User: Two chains to work with. The target, a putative nuclease from Phaeovirus: MTGGIKMSEPLCFRECVRYLPVHEGDIVFVCRVYDGDTCTLAWVDHAGRSVRSSCRIRDIDTPEMRGKSPEERKMASLAKERLQSAILEKFVTVWRPSSDKYGRILADLSTESIRSVSTYMLEMPDICKSYTGGKKTPWLSLPQRDR
The starting binder, a nanobody: EVQLLESGGGLVQAGDSLRLSCAASGRTSSIKTMGWFRQAPGKEREFVAAIIFSFGSAYYADSVKGRFTISRDNAKNTVYLQMNSLKPEDTAIYYCAADRNEFKLILRPGVTADYWGQGTQVTVSS

Predicted complex (target, then binder):
């Protein structure tokens, strides 16, 4: 069913939901990884076109690729490498999708071998820490964990 | 217009290998994905494998992972399906498919592809 609104009738702005192009359980393709918590998803829309959108991995933060210190940049590169190895050029399932204030998809992802990419990244506290919004904490040196 | 020509089917014993080929001709520059589907008697056509040209990456149905390999020869506009360790359950007509969308063969396997071959029979006897 369509949304029940005829095109000739005016839409009330307050009645419109924020657009979210993916839904719980959708399978999408990861065509690029920008850093340890951000990637680009691609899929086929209702019109049969290949479309793409930025996705931030829910509940995590990773160091910035353009961080001020060499240590932060090294950790950012390791975080990016970990995420790339997990999801790049794979089909993934989307979990708990929402739209962030920048219009990105905010979601967790899973693969055949990884039930939660968010949790998978958090297993490496040197390169990934929990984040649910608000002020981000600076990246500090952490004790090295066993490999 | 794109034409797909399959070859390589036949009758084999369980455990044997076969290699299928699909040559594309015509206006092939618009093709973004090629792959293989199969249909056994009394069953619906199912996805087997595909390769996305821009990434060069191959994708497989769970039932064939580890046994089948799809590859592409860009110079000949041809894709191949190497089928190893064949089982009687692999008996089907194998169809080559091509699509102008990168993902449709893999993400929407129930939707018809832009182009289909006529199919080649593979029969695996026990």
């Amino acid at each position: 069913m369509t949304g029940g609104i005829k095109m000739s009738e005016p839409l009330c702005f307050r009645e419109c939901v924020r657009y979210l192009p993916v839904h719980e359980g959708d399978i999408v393709f990861v065509c690029r990884v920008y850093d340890g918590d951000t990637c680009t998803l691609a899929w086929v829309d209702h019109a049969g076109r290949s479309v793409r959108s930025s996705c931030r991995i829910r509940d995590i933060d990773t160091p910035e690729m353009r961080g001020k210190s060499p240590e932060e940049r090294k950790m950012a590169s390791l975080a990016k490498e970990r995420l790339q190895s997990a999801i790049l050029e794979k089909f993934v399932t989307v979990w708990r999708p929402s739209s962030d204030k920048y219009g990105r998809i905010l979601a967790d992802l899973s693969t055949e071998s990884i039930r939660s990419v968010s949790t998978y990244m958090l297993e490496m506290p040197d390169i990934c820490k929990s984040y649910t919004g608000g002020k981000k904490t600076p990246w500090l040196s952490l004790p090295q964990r066993d490999r | 217009e794109v034409q797909l020509l399959e070859s390589g089917g036949g009758l084999v014993q369980a455990g044997d290998s076969l290699r299928l080929s699909c040559a594309a001709s015509g206006r092939t520059s618009s093709i973004k994905t090629m792959g293989w589907f199969r249909q056994a008697p009394g069953k619906e056509r199912e996805f087997v494998a595909a390769i996305i040209f821009s990434f060069g990456s191959a994708y497989y149905a769970d039932s064939v992972k580890g046994r089948f390999t799809i590859s592409r020869d860009n110079a000949k506009n041809t894709v191949y399906l190497q089928m190893n360790s064949l089982k009687p359950e692999d008996t089907a007509i194998y169809y080559c498919a091509a699509d102008r969308n990168e993902f449709k063969l893999i993400l929407r396997p129930g939707v018809t592809a832009d182009y289909w071959g006529q199919g080649t029979q593979v029969t695996v006897s026990s």
Where do they meet?

Model: On the target, mostly a strand surface: Ile27, Val28, Phe29, Cys31, Ala42, Trp43, Val44, Gly48, Arg49, Ser50, Glu89 and Phe91, with Glu112 in a loop nearby. It is greasy in the middle and acidic at one side. The binder covers it with CDR2 (Ile52, Phe55, Ser57, Tyr59) and CDR3 (Asn101 to Arg108), while framework Lys65 forms a salt bridge with Glu112. Residue numbers simply count along each chain, so they won't match standard antibody numbering. Nobody has measured binding here: the structures and the effects of every edit are a prediction model's output.

User: Round 1 is F103W, in CDR3. Phe103 sits against the target's Phe29, Ala42 and Ser50. Characterise the binding outcome.

Model: Impaired binding, by a large margin, in the prediction. The parent stays as it is. The model finds no reliable placement for Trp103, so there are no new contacts to read. Tryptophan is bulkier than phenylalanine, and the likely problem is room.

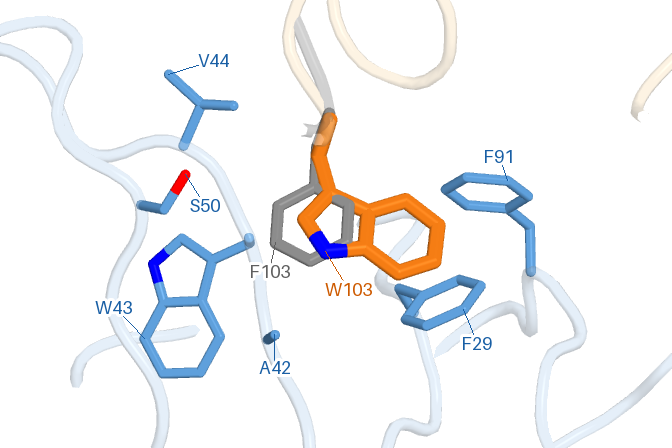
F103W with the target's Phe29, Ala42, Trp43, Val44, Ser50 and Phe91; old side chain gray, new one orange, target residues blue. Each close-up shows one of several predicted models, with close polar atoms joined by dashes; some don't hold up in repeat predictions, and the text doesn't count them.

User: Round 2 is N101D, also in CDR3. Is complex formation favoured or disfavoured?

Model: The side chain of Asn101 hydrogen-bonds to the backbone of the target's Gly48 and to Ser50. Swapping it for aspartate is predicted to be disfavoured, and the parent is kept. The interface is no longer modelled with confidence. Aspartate is about the same size but swaps a neutral amide for a negative charge, which probably can't replace both bonds.

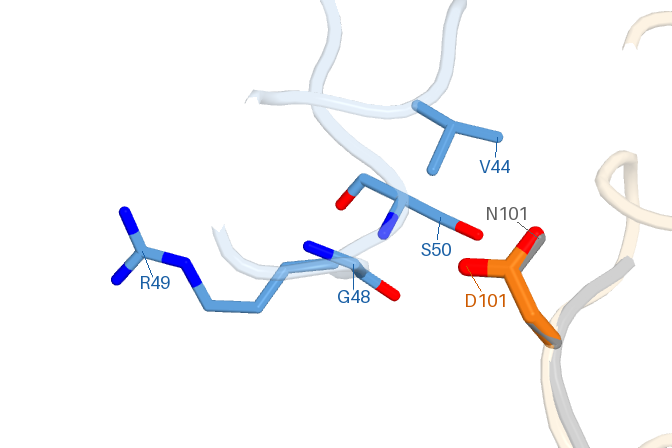
N101D beside the target's Val44, Gly48, Arg49 and Ser50.

User: Round 3 moves to CDR2: F55L. Phe55 touches the target's Phe29, Cys31 and Glu89. We're deciding which designs to keep, so should this one bind worse than the parent?

Model: Yes, much worse by the model's estimate, so the parent is retained. Leu55 gets no dependable pose. Leucine is still greasy but smaller and not aromatic, so the flat ring seems to matter here.

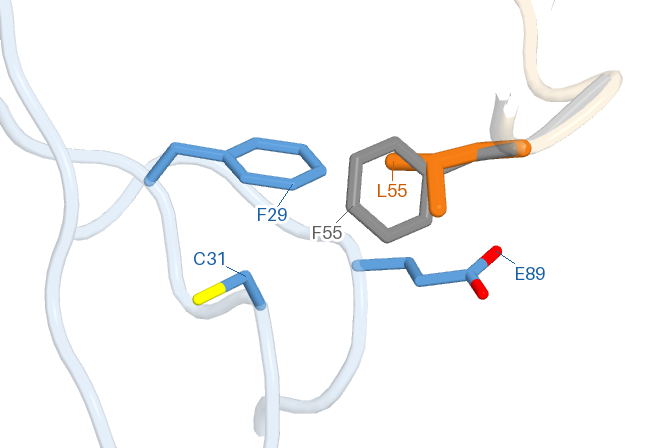
F55L beside the target's Phe29, Cys31 and Glu89.

User: Round 4, I106W in CDR3. Ile106 rests on the target's Phe91. Claim: the tryptophan variant is the better binder. Agree?

Model: Disagree; it is predicted to bind far worse, and the parent carries on. A larger aromatic facing Phe91 might sound attractive, but the model can't place it convincingly. Size is the likeliest objection.

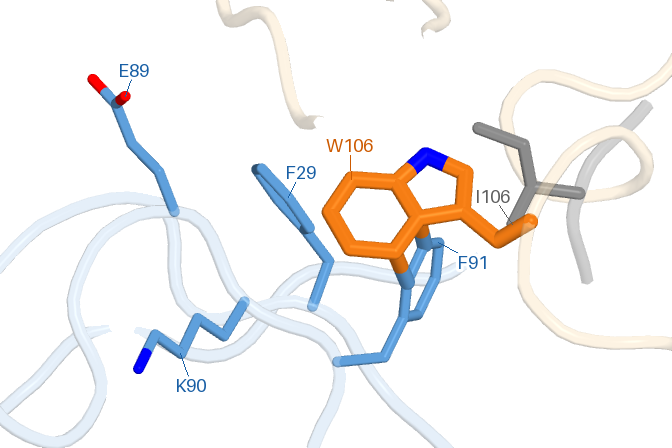
I106W with the target's Phe29, Glu89, Lys90 and Phe91.

User: Round 5, K104A. Does trimming that CDR3 lysine cost us anything?

Model: Lys104 makes only marginal contact with the target's Val44, yet yes, some predicted binding is lost. The parent is unchanged. Ala104 comes without a trustworthy pose, and so slight a contact doesn't explain the drop. Alanine removes both the length and the positive charge, and either could matter.

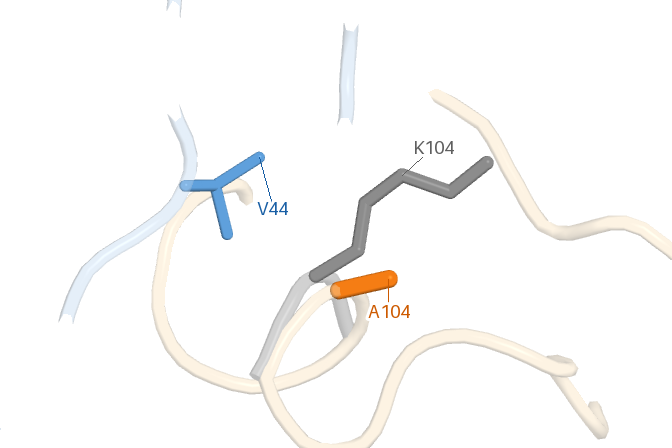
K104A beside the target's Val44.

User: Round 6, S57G in CDR2. Ser57 hydrogen-bonds to the target's Glu89. Characterise the outcome.

Model: Impaired binding, as modelled, and the parent stands. The pose becomes uncertain. Glycine has no side chain to offer, so the bond to Glu89 can't be made that way, which probably accounts for at least part of the loss.

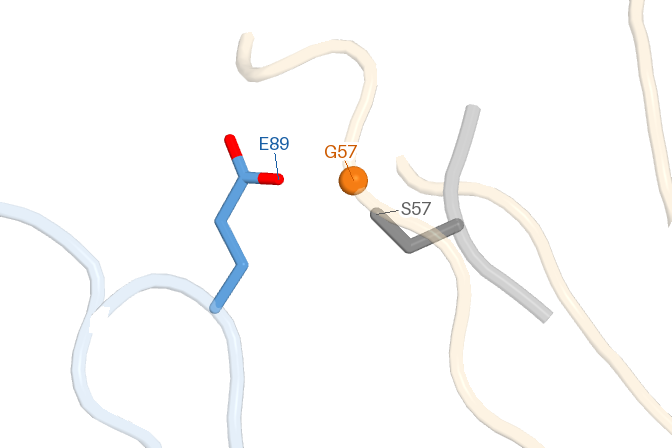
S57G beside the target's Glu89.

User: Round 7, I52Y, again in CDR2. Favoured or disfavoured?

Model: Ile52 lies against the target's Phe29. Tyrosine there is expected to be disfavoured, so the parent keeps its isoleucine. No firm position emerges for Tyr52. It is larger and brings a polar hydroxyl, and a compact greasy side chain may simply fit this spot better.

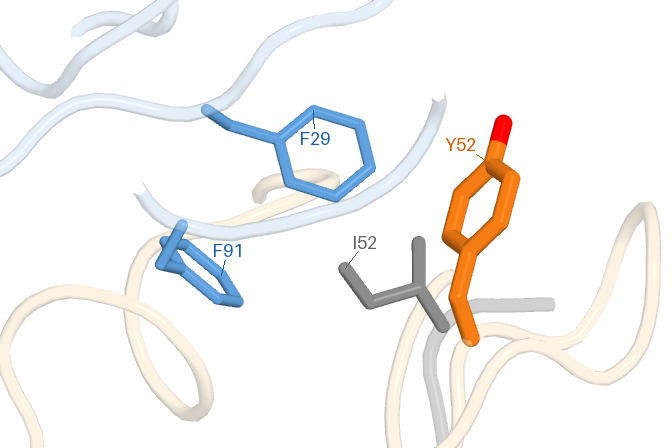
I52Y beside the target's Phe29 and Phe91.

User: Round 8 returns to Phe103 with F103Y. The ring stays and a hydroxyl is added, over the same Phe29, Ala42 and Ser50. Should it bind worse than the parent?

Model: Yes, far worse in the prediction, and the parent is kept. The model loses confidence in the interface even with so small a change. The added polar group is the only difference, so it is presumably poorly accommodated.

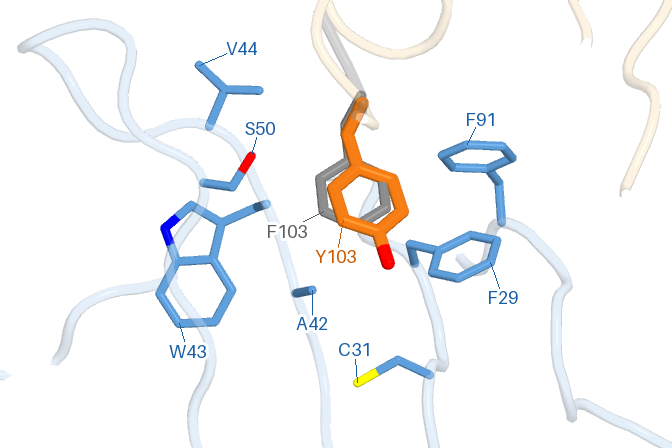
F103Y among the target's Phe29, Cys31, Ala42, Trp43, Val44, Ser50 and Phe91.

User: Round 9, F103M: greasy, flexible, no ring. Claim: it beats the parent. Agree or disagree?

Model: Disagree; predicted binding is far weaker, and Phe103 remains in the parent. Met103 gets no settled pose either. Greasiness alone appears insufficient here. Larger, more polar and non-aromatic replacements have now all fared badly at this position.

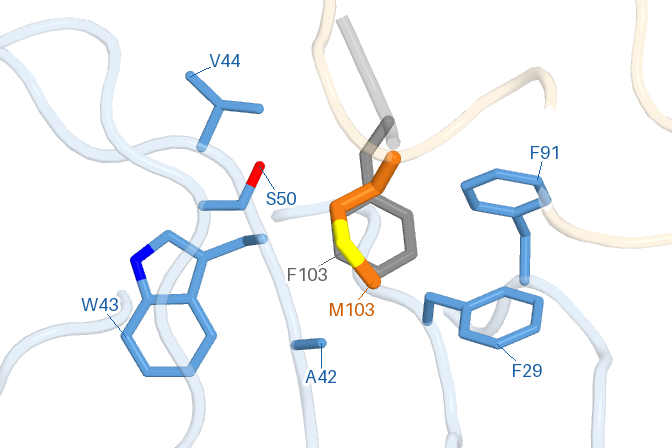
F103M among the target's Phe29, Ala42, Trp43, Val44, Ser50 and Phe91.

User: Round 10, N101P. Asn101 holds the backbone of Gly48 and also Ser50. Does proline cost us?

Model: Yes, a large loss of binding is predicted, and the parent is untouched. The contacts can't be modelled reliably. Proline's side chain can't hydrogen-bond, so both of asparagine's bonds would go. Its rigid ring may also disturb the loop.

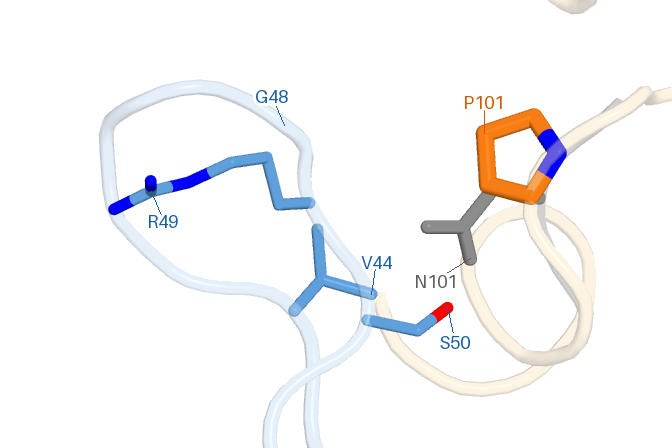
N101P beside the target's Val44, Gly48, Arg49 and Ser50.

User: Round 11, N101L, at the same spot. Characterise the outcome.

Model: Impaired again, and heavily, according to the model. The parent keeps Asn101. Leu101 has no credible placement. It is similar in size to asparagine but wholly nonpolar, which points to the lost hydrogen bonds as the likely reason.

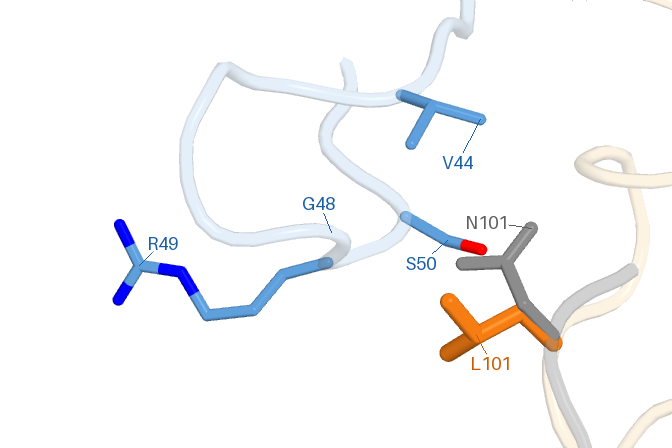
N101L beside the target's Val44, Gly48, Arg49 and Ser50.

User: Round 12, R108I, near the end of CDR3. Arg108's side chain hydrogen-bonds to the backbone of the target's Val44. Is losing that favoured or disfavoured?

Model: Favoured: the model expects better binding, and R108I becomes part of the parent. Ile108 gives up the hydrogen bond and rests against Val44 instead. A greasy side chain probably suits that greasy neighbour better than a long charged one.

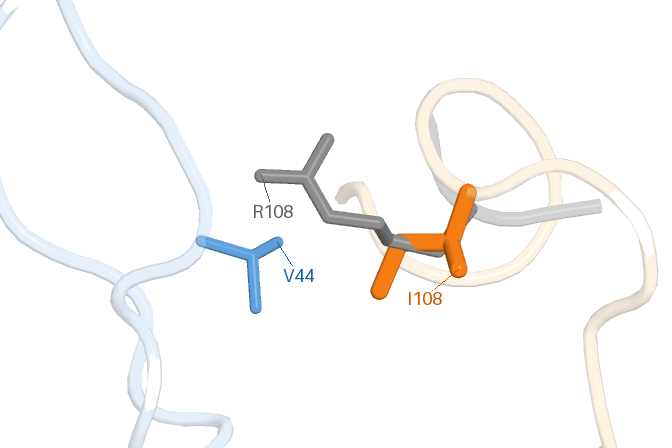
R108I beside the target's Val44.

User: Round 13, Y59K in CDR2, on the parent with Ile108. Tyr59 covers the target's Phe29 and Phe91 and hydrogen-bonds to the backbone of Glu89. Should the lysine variant bind worse?

Model: No, it should bind better, by the prediction, and Y59K is carried forward. Lys59 lies along Ile27 and Phe91. Nearby, Ser57 now touches Phe29 and hydrogen-bonds to the backbone of Glu89 rather than its side chain, while Lys65 adds packing against Glu112. A positive charge may suit this acidic edge, though Lys59 itself shows no contact with either glutamate.

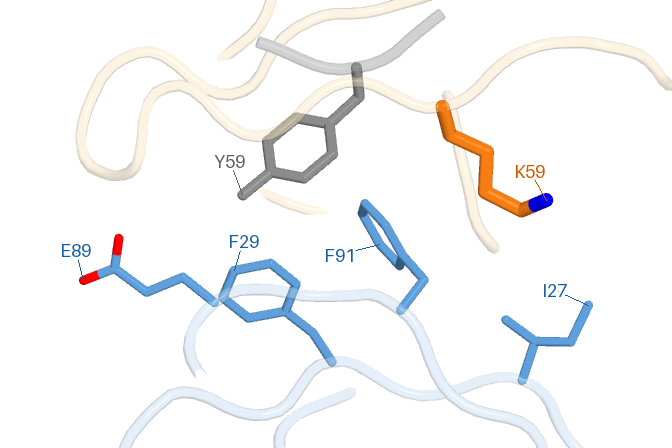
Y59K with the target's Ile27, Phe29, Glu89 and Phe91.

User: Round 14, I106T, on the parent with Ile108 and Lys59. Ile106 sits on Phe91. Claim: threonine is better. Agree?

Model: Agree; it is predicted to bind better, and Thr106 joins the parent. It still touches Phe91, and Leu107 gains Val28. Against that, Lys59 loses Ile27, Phe103 loses Val44, and Glu102 loses its hydrogen bond to Ser50. The contact list therefore doesn't explain the gain. Threonine is at least compact, unlike the tryptophan tried here earlier.

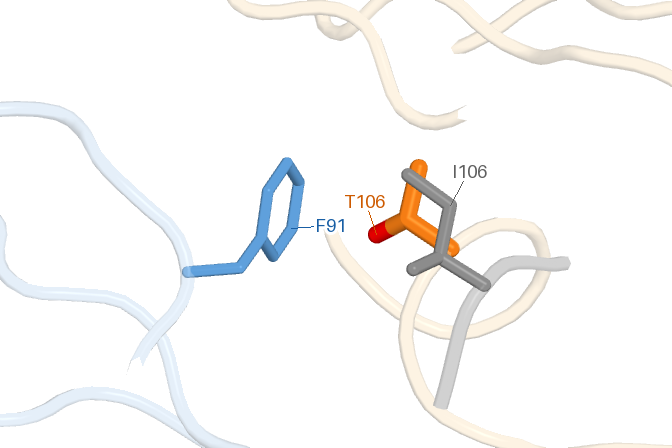
I106T beside the target's Phe91.

User: Round 15, S57M. In this parent, Ser57 touches Phe29 and hydrogen-bonds to the backbone of Glu89. Does methionine cost us anything?

Model: Yes, much of the predicted binding is lost, and Ser57 stays in the parent. Met57 has no confident position. It is longer and can't replace serine's hydrogen bond. With glycine also worse, small and polar looks like the better description of this site.

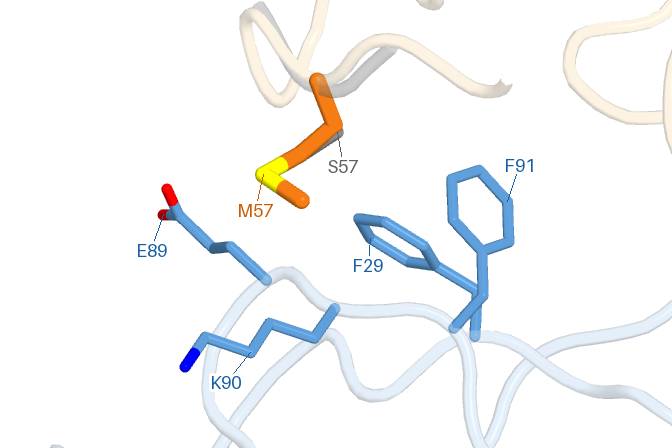
S57M beside the target's Phe29, Glu89, Lys90 and Phe91.

User: Round 16, A58Y, next door in CDR2. Ala58 only grazes the target's Phe91. Characterise the outcome.

Model: Impaired binding, severely so in the model, and the parent is unchanged. Tyr58 also only grazes Phe91, and Lys104 loses its contact with Val44. Those changes look too small to explain such a drop. Tyrosine's extra bulk may be unwelcome, but that is a guess.

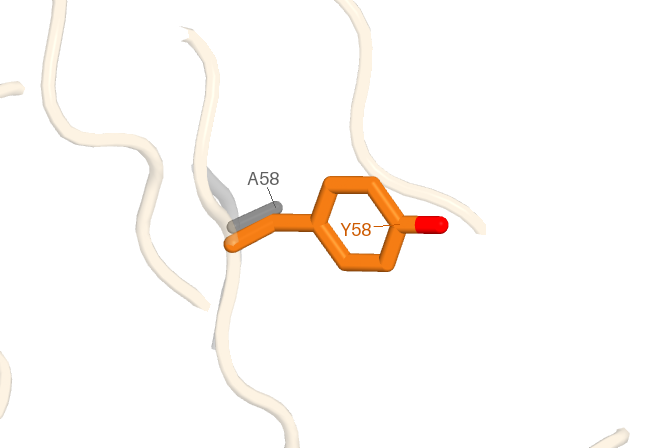
A58Y, with no target residue close enough to be drawn.

User: Round 17, K104L. Lys104 now rests properly on Val44. Is a greasy leucine favoured there?

Model: Disfavoured, strongly, by the prediction, so the parent keeps Lys104. Leu104 can't be placed with any assurance. Alanine and leucine both remove the positive charge and both do worse, so the charge may be what counts, though no contact shows why.

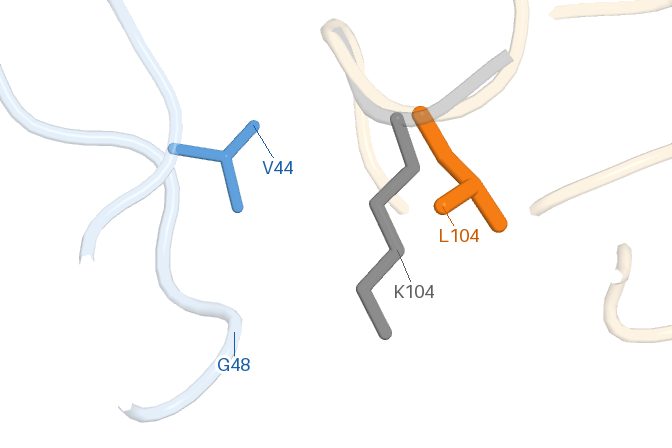
K104L beside the target's Val44 and Gly48.

User: Which design stands at the end?

Model: The parent from round 14, carrying R108I, Y59K and I106T. It is predicted to bind far better than the starting nanobody, with moderate confidence in the modelled interface. Its sequence: EVQLLESGGGLVQAGDSLRLSCAASGRTSSIKTMGWFRQAPGKEREFVAAIIFSFGSAKYADSVKGRFTISRDNAKNTVYLQMNSLKPEDTAIYYCAADRNEFKLTLIPGVTADYWGQGTQVTVSS

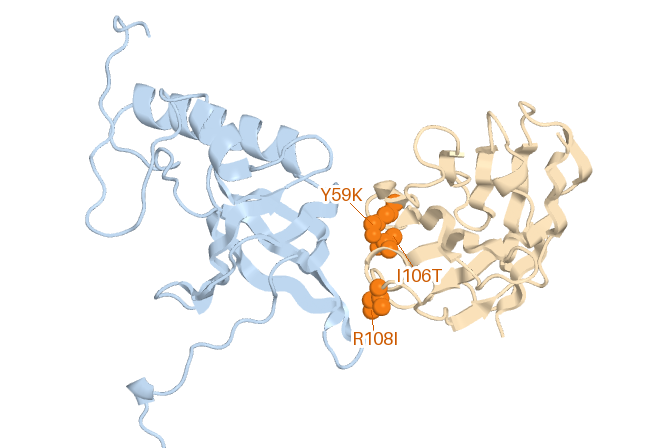
The whole final complex, target pale blue and binder pale orange, with the side chains that differ from the start as orange spheres.

User: So what does this target want from a binder?

Model: The predictions favor a greasy, closely fitted core with a few polar anchors around it. Phe103, over Phe29, Ala42 and Ser50, is the least forgiving position: tryptophan, tyrosine and methionine all do far worse. Phe55 also looks best left aromatic, and Ile52 compact and greasy, though each rests on one substitution. Leu107 spans Ile27, Val28, Trp43 and Phe91, but it was never varied.

Among the anchors, Asn101 should keep its neutral amide for Gly48 and Ser50, since a charge, a proline and a greasy side chain all do worse. Position 57 wants something small that can hydrogen-bond at Glu89. Lysine is favored at 59 and 104, and Lys65 keeps its salt bridge with Glu112.

Beside Val44, position 108 prefers isoleucine to arginine. Over Phe91, position 106 prefers threonine to isoleucine, and tryptophan does badly.

What to avoid is extra bulk at 52, 58, 103 and 106, and greasy replacements for Asn101, Ser57 or Lys104. The reasons are inferences, least certain at 58, 104 and 106, where the contacts explain little. Whether any of these designs truly binds remains unknown.